Interviewer: The target is a DUF4332 domain-containing protein, with this sequence: MASYSIVAIEGIGAVFAEKLKAAGVTTTEKLLERGKDPKGRKELALVSGVDEARILKWTNMADLMRIKGIAEEYSELLEAAGVDTVKELRNRKPANLTKALADVNEKRKLVRALPPESVVTGWIEQAKSLPPMMTY

The starting binder is: QEEEEEEDEESEEELKHYIEAAERLSEKSEEELASYAEDFQEAIIKIYIRAIRAARKNGDIKLANFFRDRLRKFLAALARLQ

Predicted complex (target, then binder):
Amino acid sequence: MASYSIVAIEGIGAVFAEKLKAAGVTTTEKLLERGKDPKGRKELALVSGVDEARILKWTNMADLMRIKGIAEEYSELLEAAGVDTVKELRNRKPANLTKALADVNEKRKLVRALPPESVVTGWIEQAKSLPPMMTY
Amino acid sequence: QEEEEEEDEESEEELKHYIEAAERLSEKSEEELASYAEDFQEAIIKIYIRAIRAARKNGDIKLANFFRDRLRKFLAALARLQ
Repeated sequence: MASYSIVAIEGIGAVFAEKLKAAGVTTTEKLLERGKDPKGRKELALVSGVDEARILKWTNMADLMRIKGIAEEYSELLEAAGVDTVKELRNRKPANLTKALADVNEKRKLVRALPPESVVTGWIEQAKSLPPMMTY
Repeated sequence: QEEEEEEDEESEEELKHYIEAAERLSEKSEEELASYAEDFQEAIIKIYIRAIRAARKNGDIKLANFFRDRLRKFLAALARLQ
């Protein structure tokens, strides 16, 4: 499983990274392991002092980052287009998502290069084949 | 992985962070904390140890003793669950 520093997730700056580090969470792999279910998210929130809503949001991003080609460059774009979990990604039609990403990026300018439909198709195929990890 | 990083004294921000974290943990029973994932149990131990040290550096011996008692009870709770 690809693992990145947690600061690769948009919104995790130095203050939040330090709080997560004190709870033993410094990578997206560990964040997903600890935050994948409601019990783990409550425990992480208590130990780290980070609120559950942020933990859930960032854990969903870590889950998305398991998909090759998304990483930090496209995770924020996907969230802005309404795709903030692997489950949501697997249920989107590639052409519709490709257009939604273009529409969002026109307004927000989140990425320099939009993913072509073939790349988006590949992400959706990966989302369908990945073992599910998140529960709510 | 242990980070005693160094060496020099921890910054005042770090000391406050560990005291605040230990206070937050102290709102829960030791038995509840002992039921957490093992990685969190290890983090809880480190947090209390650093918070005890920070409270002593601040001259707040009552708080340091409170955290020490909490840590002792937490370790006892962990031992009962084995």

Designer: All structures and binding effects here are computed estimates, untested by experiment.

Interviewer: How does S35N rank against the starting design?

Designer: Above it in predicted binding, so it becomes the running best. In binder helix 2, serine and asparagine alike only graze target Lys39 and Glu43, so the contacts don't explain the gain.

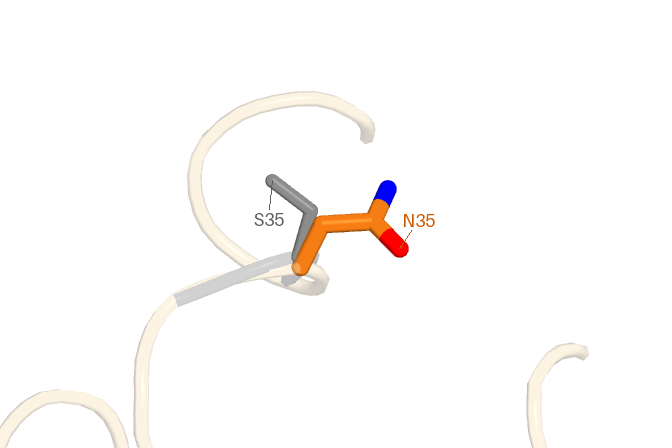
S35N, with the old side chain gray and the new one orange; target residues, blue in close-ups, are too distant to appear. Throughout, dashed lines are the polar contacts of just the one model drawn; the description keeps to bonds found in a majority of the models.

Interviewer: What does E14M do to affinity?

Designer: It leaves predicted affinity about the same and isn't kept. Glu14 in binder helix 1 has no steady partner, whereas methionine rests against target Glu18. Binder Glu13 also gains contact with target Val15, but binder Arg24 stops packing against target Leu46.

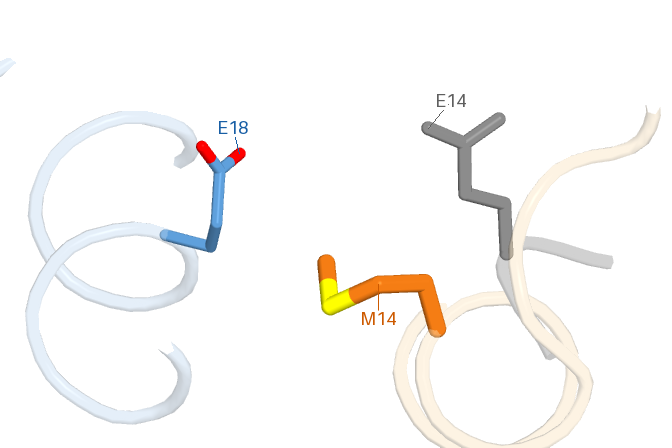
E14M beside target Glu18.

Interviewer: Does E13S+A37S favor binding or disfavor it?

Designer: It strongly disfavors predicted binding, leaving no reliable bound arrangement. Binder Glu13 has no steady contact, but loop residue Ala37 touches target Arg34 and hydrogen-bonds through its backbone to target Glu43. Serine may disturb that loop, though neither mutation is isolated.

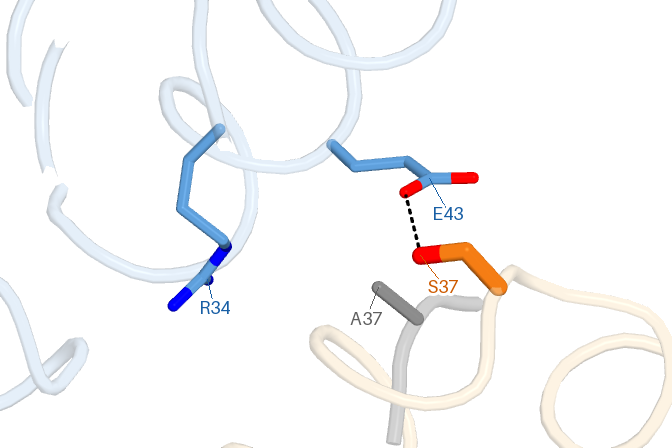
A37S with target Arg34 and Glu43.

Interviewer: Where does Y18R+R24H+L25D+N35D rank against the running best?

Designer: Far below it, with no convincing predicted complex. Binder Tyr18 and Asn35 only brush the target, but Arg24 hydrogen-bonds to the backbone of target Leu46 and Val47, and binder Leu25 lies against both. Shortening that donor and placing a charge beside hydrophobic side chains are plausible causes.

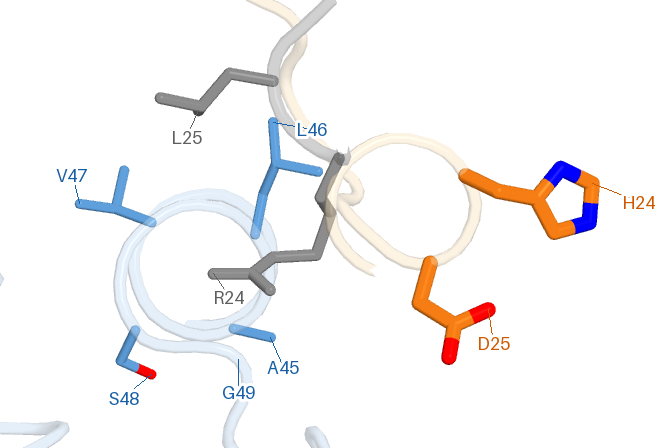
R24H and L25D laid onto the earlier design's pose, near target Leu46, Val47 and Gly49.

Interviewer: How does R24H+K28G+N35P+D39E affect affinity?

Designer: It sharply reduces predicted affinity, and the binder's placement becomes uncertain. Besides replacing Arg24, it removes binder Lys28, which leans on target Leu46, and lengthens binder Asp39, which forms salt bridges with target Lys30 and Arg34. Glycine and proline could also unsettle the backbone, so no single cause stands out.

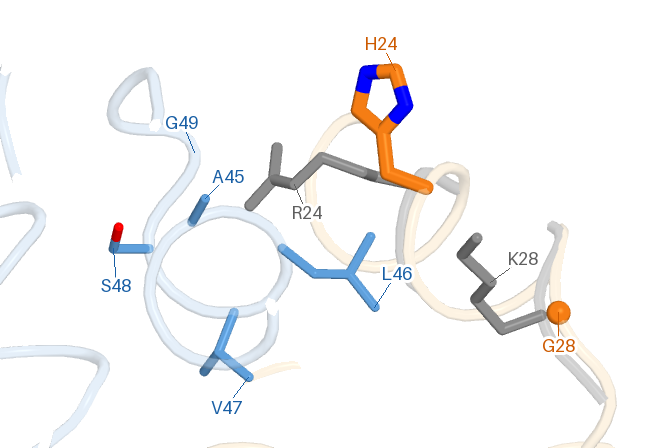
R24H and K28G laid onto the earlier design's pose, near target Leu46 and Val47.

Interviewer: Is binding favored by Y36F+F40T+A43V+D60N?

Designer: It is in the prediction, and all four carry forward. In binder helix 3, Phe40 lies against target Arg34, Glu43, Leu44 and Val47; the smaller threonine concentrates on Glu43, adding a hydrogen bond. Binder Val43 keeps alanine's contact with target Ala23 and reaches target Val47, as binder Ile47 now does. Binder Phe36 retains target Glu43 and Leu46 but loses Val47, while binder position 60 has no steady contact either way. Binder Arg24, Leu25 and Ala37 lose some packing. A hydroxyl facing the carboxylate and valine facing the hydrophobic patch may be a better match, but the credit belongs to the set.

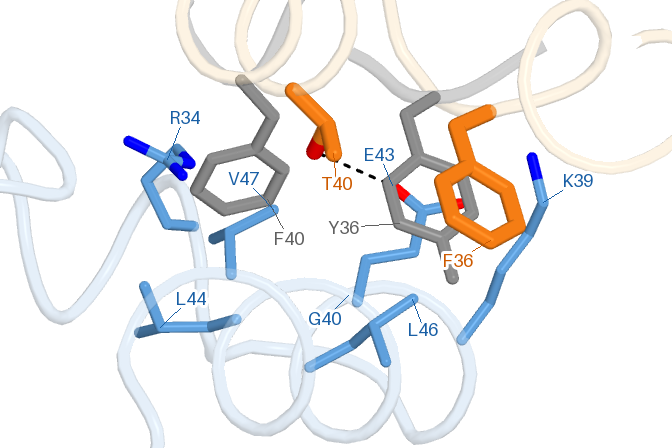
F40T and Y36F with target Arg34, Glu43, Leu46 and Val47.

Interviewer: How does Y18H+N35I rank?

Designer: About level in predicted binding, so the running best stays. Histidine loses binder Tyr18's contact with target Ala22, and isoleucine loses the backbone hydrogen bond that binder Asn35 now makes with target Lys39. Possibly in compensation, binder Arg50 bonds to target Ala22's backbone and binder Arg24 regains packing against target Leu46.

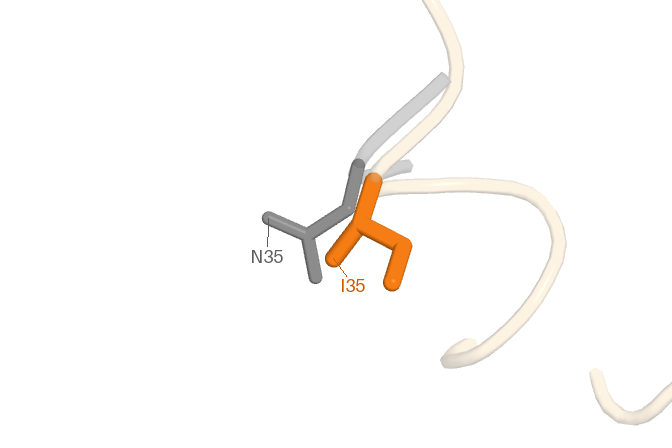
N35I, with no target residue near enough to draw.

Interviewer: What happens to affinity with K46R?

Designer: Essentially nothing in the prediction, so it isn't kept. Neither lysine nor arginine at this binder helix 3 position steadily touches the target.

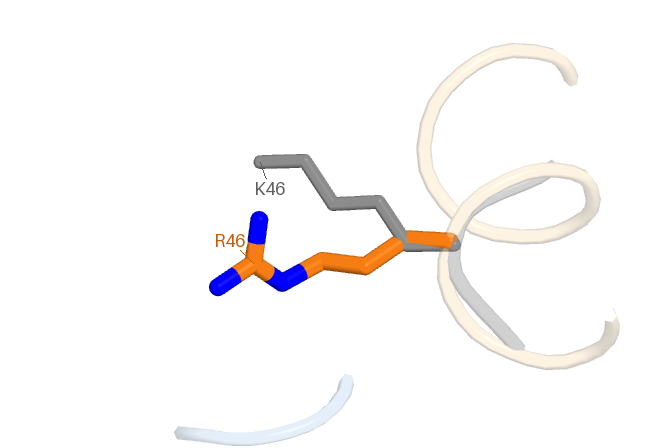
K46R, with no target residue within drawing distance.

Interviewer: Does F36L help or hinder binding?

Designer: It hinders predicted binding. Binder Phe36 spans target Glu43 and Leu46, while leucine reaches only Glu43, suggesting that the ring's breadth matters. Binder Asn35 also loses its bond to target Lys39, and binder Asp39 loses its salt bridge with target Lys30 and approaches the like-charged target Glu43. New contacts from binder Glu14 and His17 to target Lys21 and Glu18, respectively, apparently don't compensate.

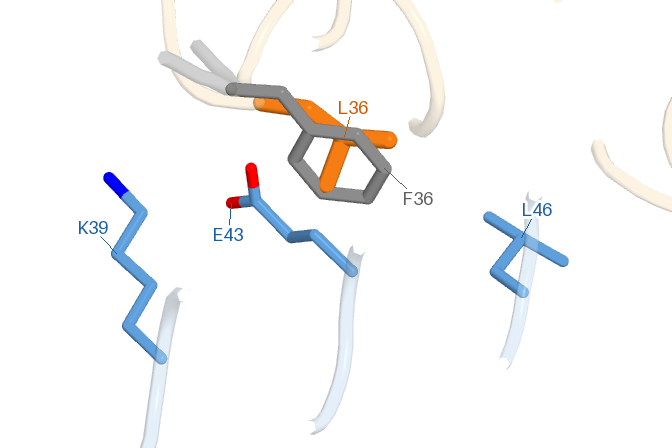
F36L with target Lys39, Glu43 and Leu46.

Interviewer: Where does H17Q+A21V+F36L+T40V stand?

Designer: Far below the running best in predicted binding. In binder helix 1, Gln17 keeps target Lys19 and trades Ala22 for a bond to Ser48's backbone, while binder Val21 settles against target Val47. But binder Leu36 again misses target Leu46, and binder Val40 lacks threonine's hydroxyl for bonding to target Glu43. Binder Arg24 and Asn35 lose hydrogen bonds too. Together, these losses probably outweigh the gains.

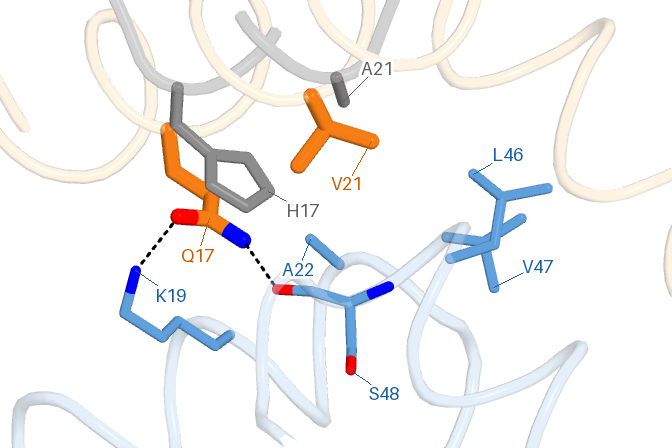
H17Q and A21V with target Lys19, Ala22, Val47 and Ser48.

Interviewer: What does N35D+T40Y do to affinity?

Designer: It greatly reduces predicted affinity, although binder Asp35 keeps the backbone bond to target Lys39 and adds a salt bridge. Binder Tyr40 leaves target Glu43 for Arg34 and Val47, the binder shifts, and its Ile47 comes off target Val47. The bulky ring may no longer fit this arrangement, though the mutations aren't separated.

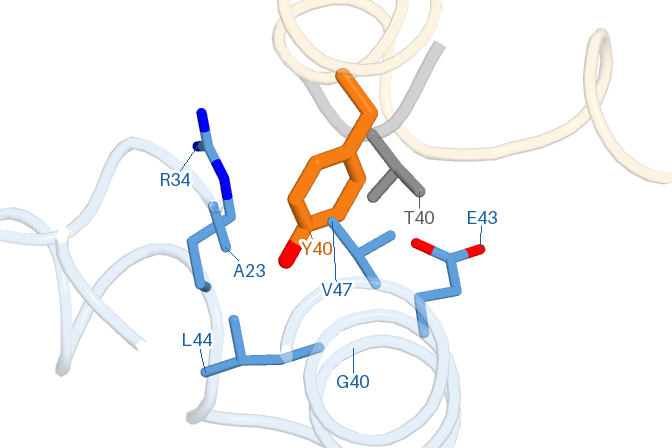
T40Y with target Arg34, Glu43 and Val47.

Interviewer: Does Y18L favor binding or disfavor it?

Designer: It disfavors modeled binding. Binder Tyr18 rests on target Ala22, whereas leucine finds no steady partner. That may be only part of the reason, since Y18H+N35I loses the same contact and stays level.

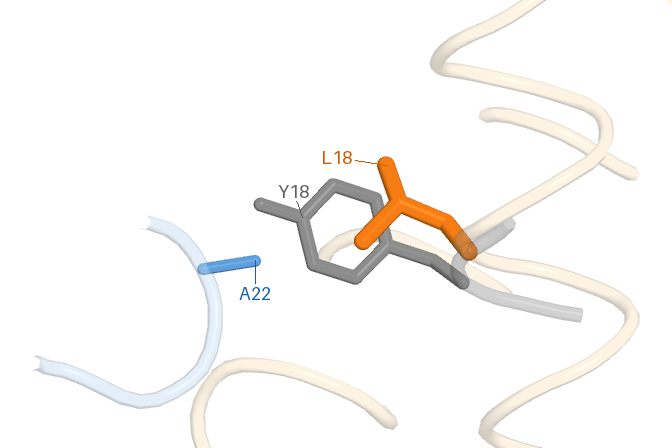
Y18L beside target Ala22.

Interviewer: How does T40G+I44M compare with the running best?

Designer: It falls far below, with no dependable predicted placement. Glycine removes binder Thr40's packing and hydrogen bond with target Glu43, and may loosen binder helix 3. Binder Ile44 only skims target Val47, but methionine there could contribute too.

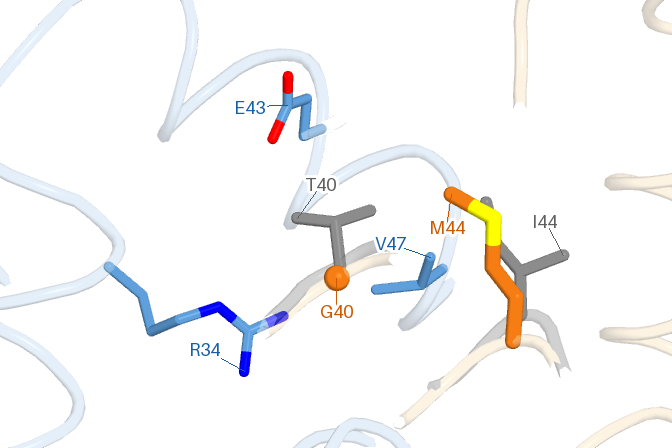
T40G and I44M with target Arg34, Glu43 and Val47.

Interviewer: How does affinity respond to L25R+I47Y?

Designer: It is predicted to drop steeply, and no trustworthy complex emerges. Binder Leu25 and Ile47 cover target Leu46 and Val47, respectively. A charge at one position and a large ring at the other may disrupt that hydrophobic fit.

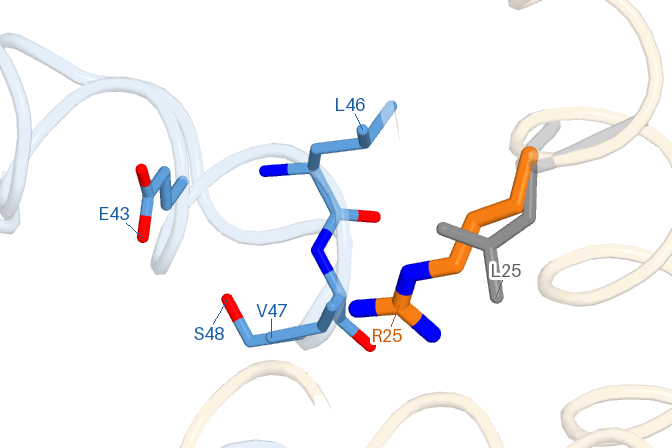
L25R laid onto the earlier design's pose, near target Glu43, Leu46 and Val47.

Interviewer: Does Y18V+A21S+F36I+I47T work for binding or against it?

Designer: Heavily against it in the prediction, which finds no settled way to dock. Binder Tyr18 and Phe36 lose the rings that meet target Ala22 and Leu46, while binder Ala21 and Ile47, both near target Val47, turn polar. Reduced hydrophobic coverage is a likely explanation.

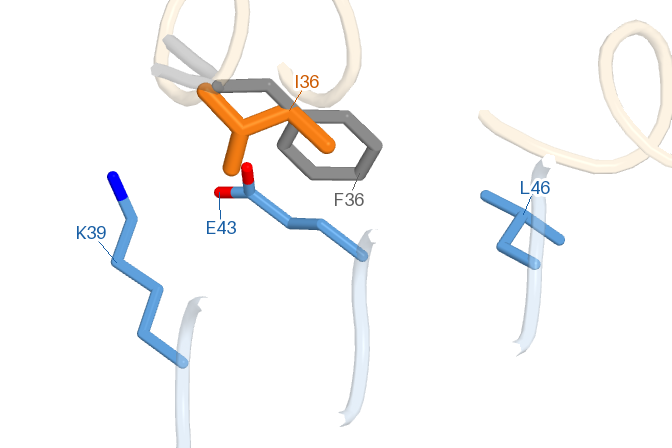
F36I laid onto the earlier design's pose, near target Lys39, Glu43 and Leu46.

Interviewer: How does V43Y rank?

Designer: Below the running best in predicted binding. Binder Val43 bridges target Ala23 and Val47; tyrosine keeps Ala23 but exchanges Val47 for target Gly24. The compact side chain seems better suited to that space.

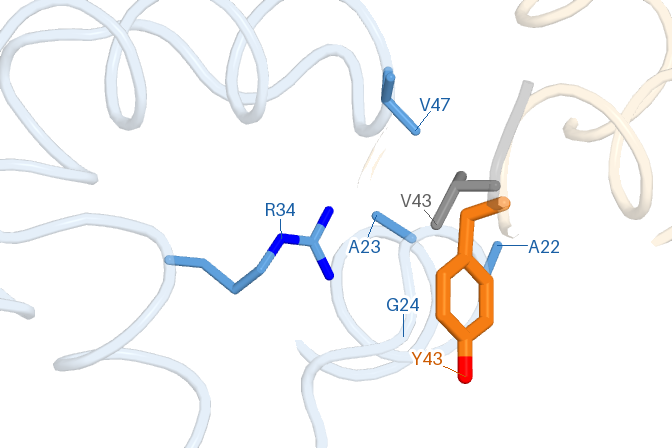
V43Y with target Ala23, Gly24 and Val47.

Interviewer: What does E14M+I47M do to affinity?

Designer: It raises predicted affinity, and both mutations carry forward. Binder Glu14 by now sits near the like-charged target Glu18, and methionine replaces that likely repulsion with packing. Binder residue 47 moves from target Val47 to Ala22, whose backbone gains a hydrogen bond from binder Arg50. In exchange, binder Tyr18 leaves target Ala22, binder Arg24 loses its bond to target Val47, and binder Glu10 nears target Glu18. The earlier neutral result for E14M hints that I47M matters, but it comes from a different background.

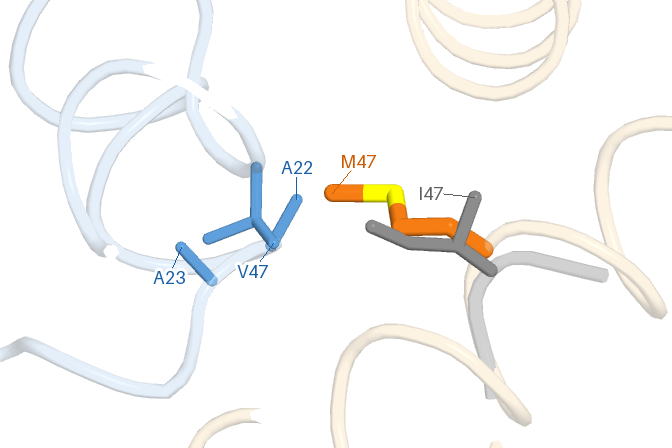
I47M with target Ala22, Ala23 and Val47.

Interviewer: Does M47Y+R50Y favor binding or disfavor it?

Designer: It disfavors predicted binding. Binder Tyr47 keeps target Ala22 and adds packing and a hydrogen bond at target Ala23, and binder His17, Tyr18 and Arg24 gain contacts. However, binder Tyr50 has no steady partner, losing arginine's bond to target Ala22's backbone. That loss or the extra bulk could be responsible.

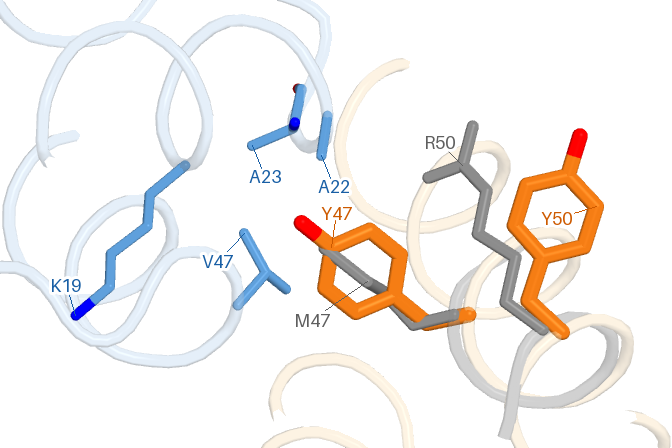
M47Y and R50Y with target Lys19, Ala22, Ala23 and Val47.

Interviewer: Which design is best overall?

Designer: The one carrying E14M+S35N+Y36F+F40T+A43V+I47M+D60N. Its predicted binding is far better than the starting design's, and its interface is modeled with confidence.

Its sequence is: QEEEEEEDEESEEMLKHYIEAAERLSEKSEEELANFAEDTQEVIIKMYIRAIRAARKNGNIKLANFFRDRLRKFLAALARLQ

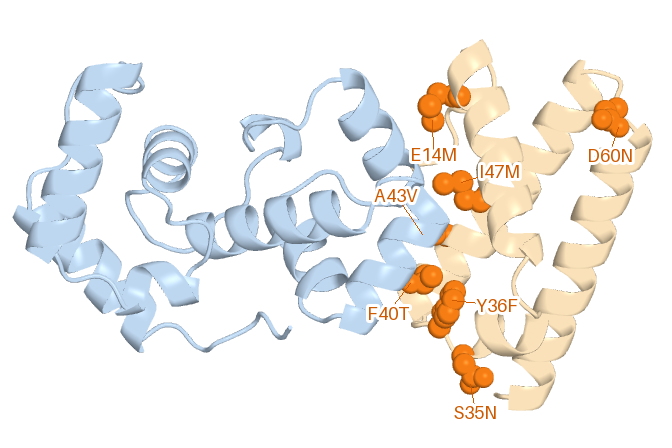
The final complex, with the target pale blue, the binder pale orange and side chains that differ from the start as orange spheres.

Interviewer: What does this target want from a binder?

Designer: The predictions favor hydrophobic coverage edged with hydrogen bonds. Target Leu46 is covered by binder Leu25, the long chain of Lys28 and an aromatic ring at position 36. Target Ala23 and Val47 suit a compact valine at binder position 43, while flexible methionines at binder positions 14 and 47 meet target Glu18 and Ala22.

For polar contacts, they favor a small hydroxyl side chain at binder position 40, which joins Ala37's backbone in bonding to target Glu43. Binder Asn35 makes a backbone bond with target Lys39, and long arginines at binder positions 24 and 50 reach the target backbone at Leu46 and Ala22. Many of these preferences rest on combined mutations.

On the binder, single mutations argue against leucine at 18 or 36 and tyrosine at 43. Combinations argue more tentatively against charge at 25, histidine at 24, tyrosine at 47, and glycine, valine or tyrosine in place of Thr40. Extra contacts alone don't ensure better predicted binding, especially when they displace existing ones.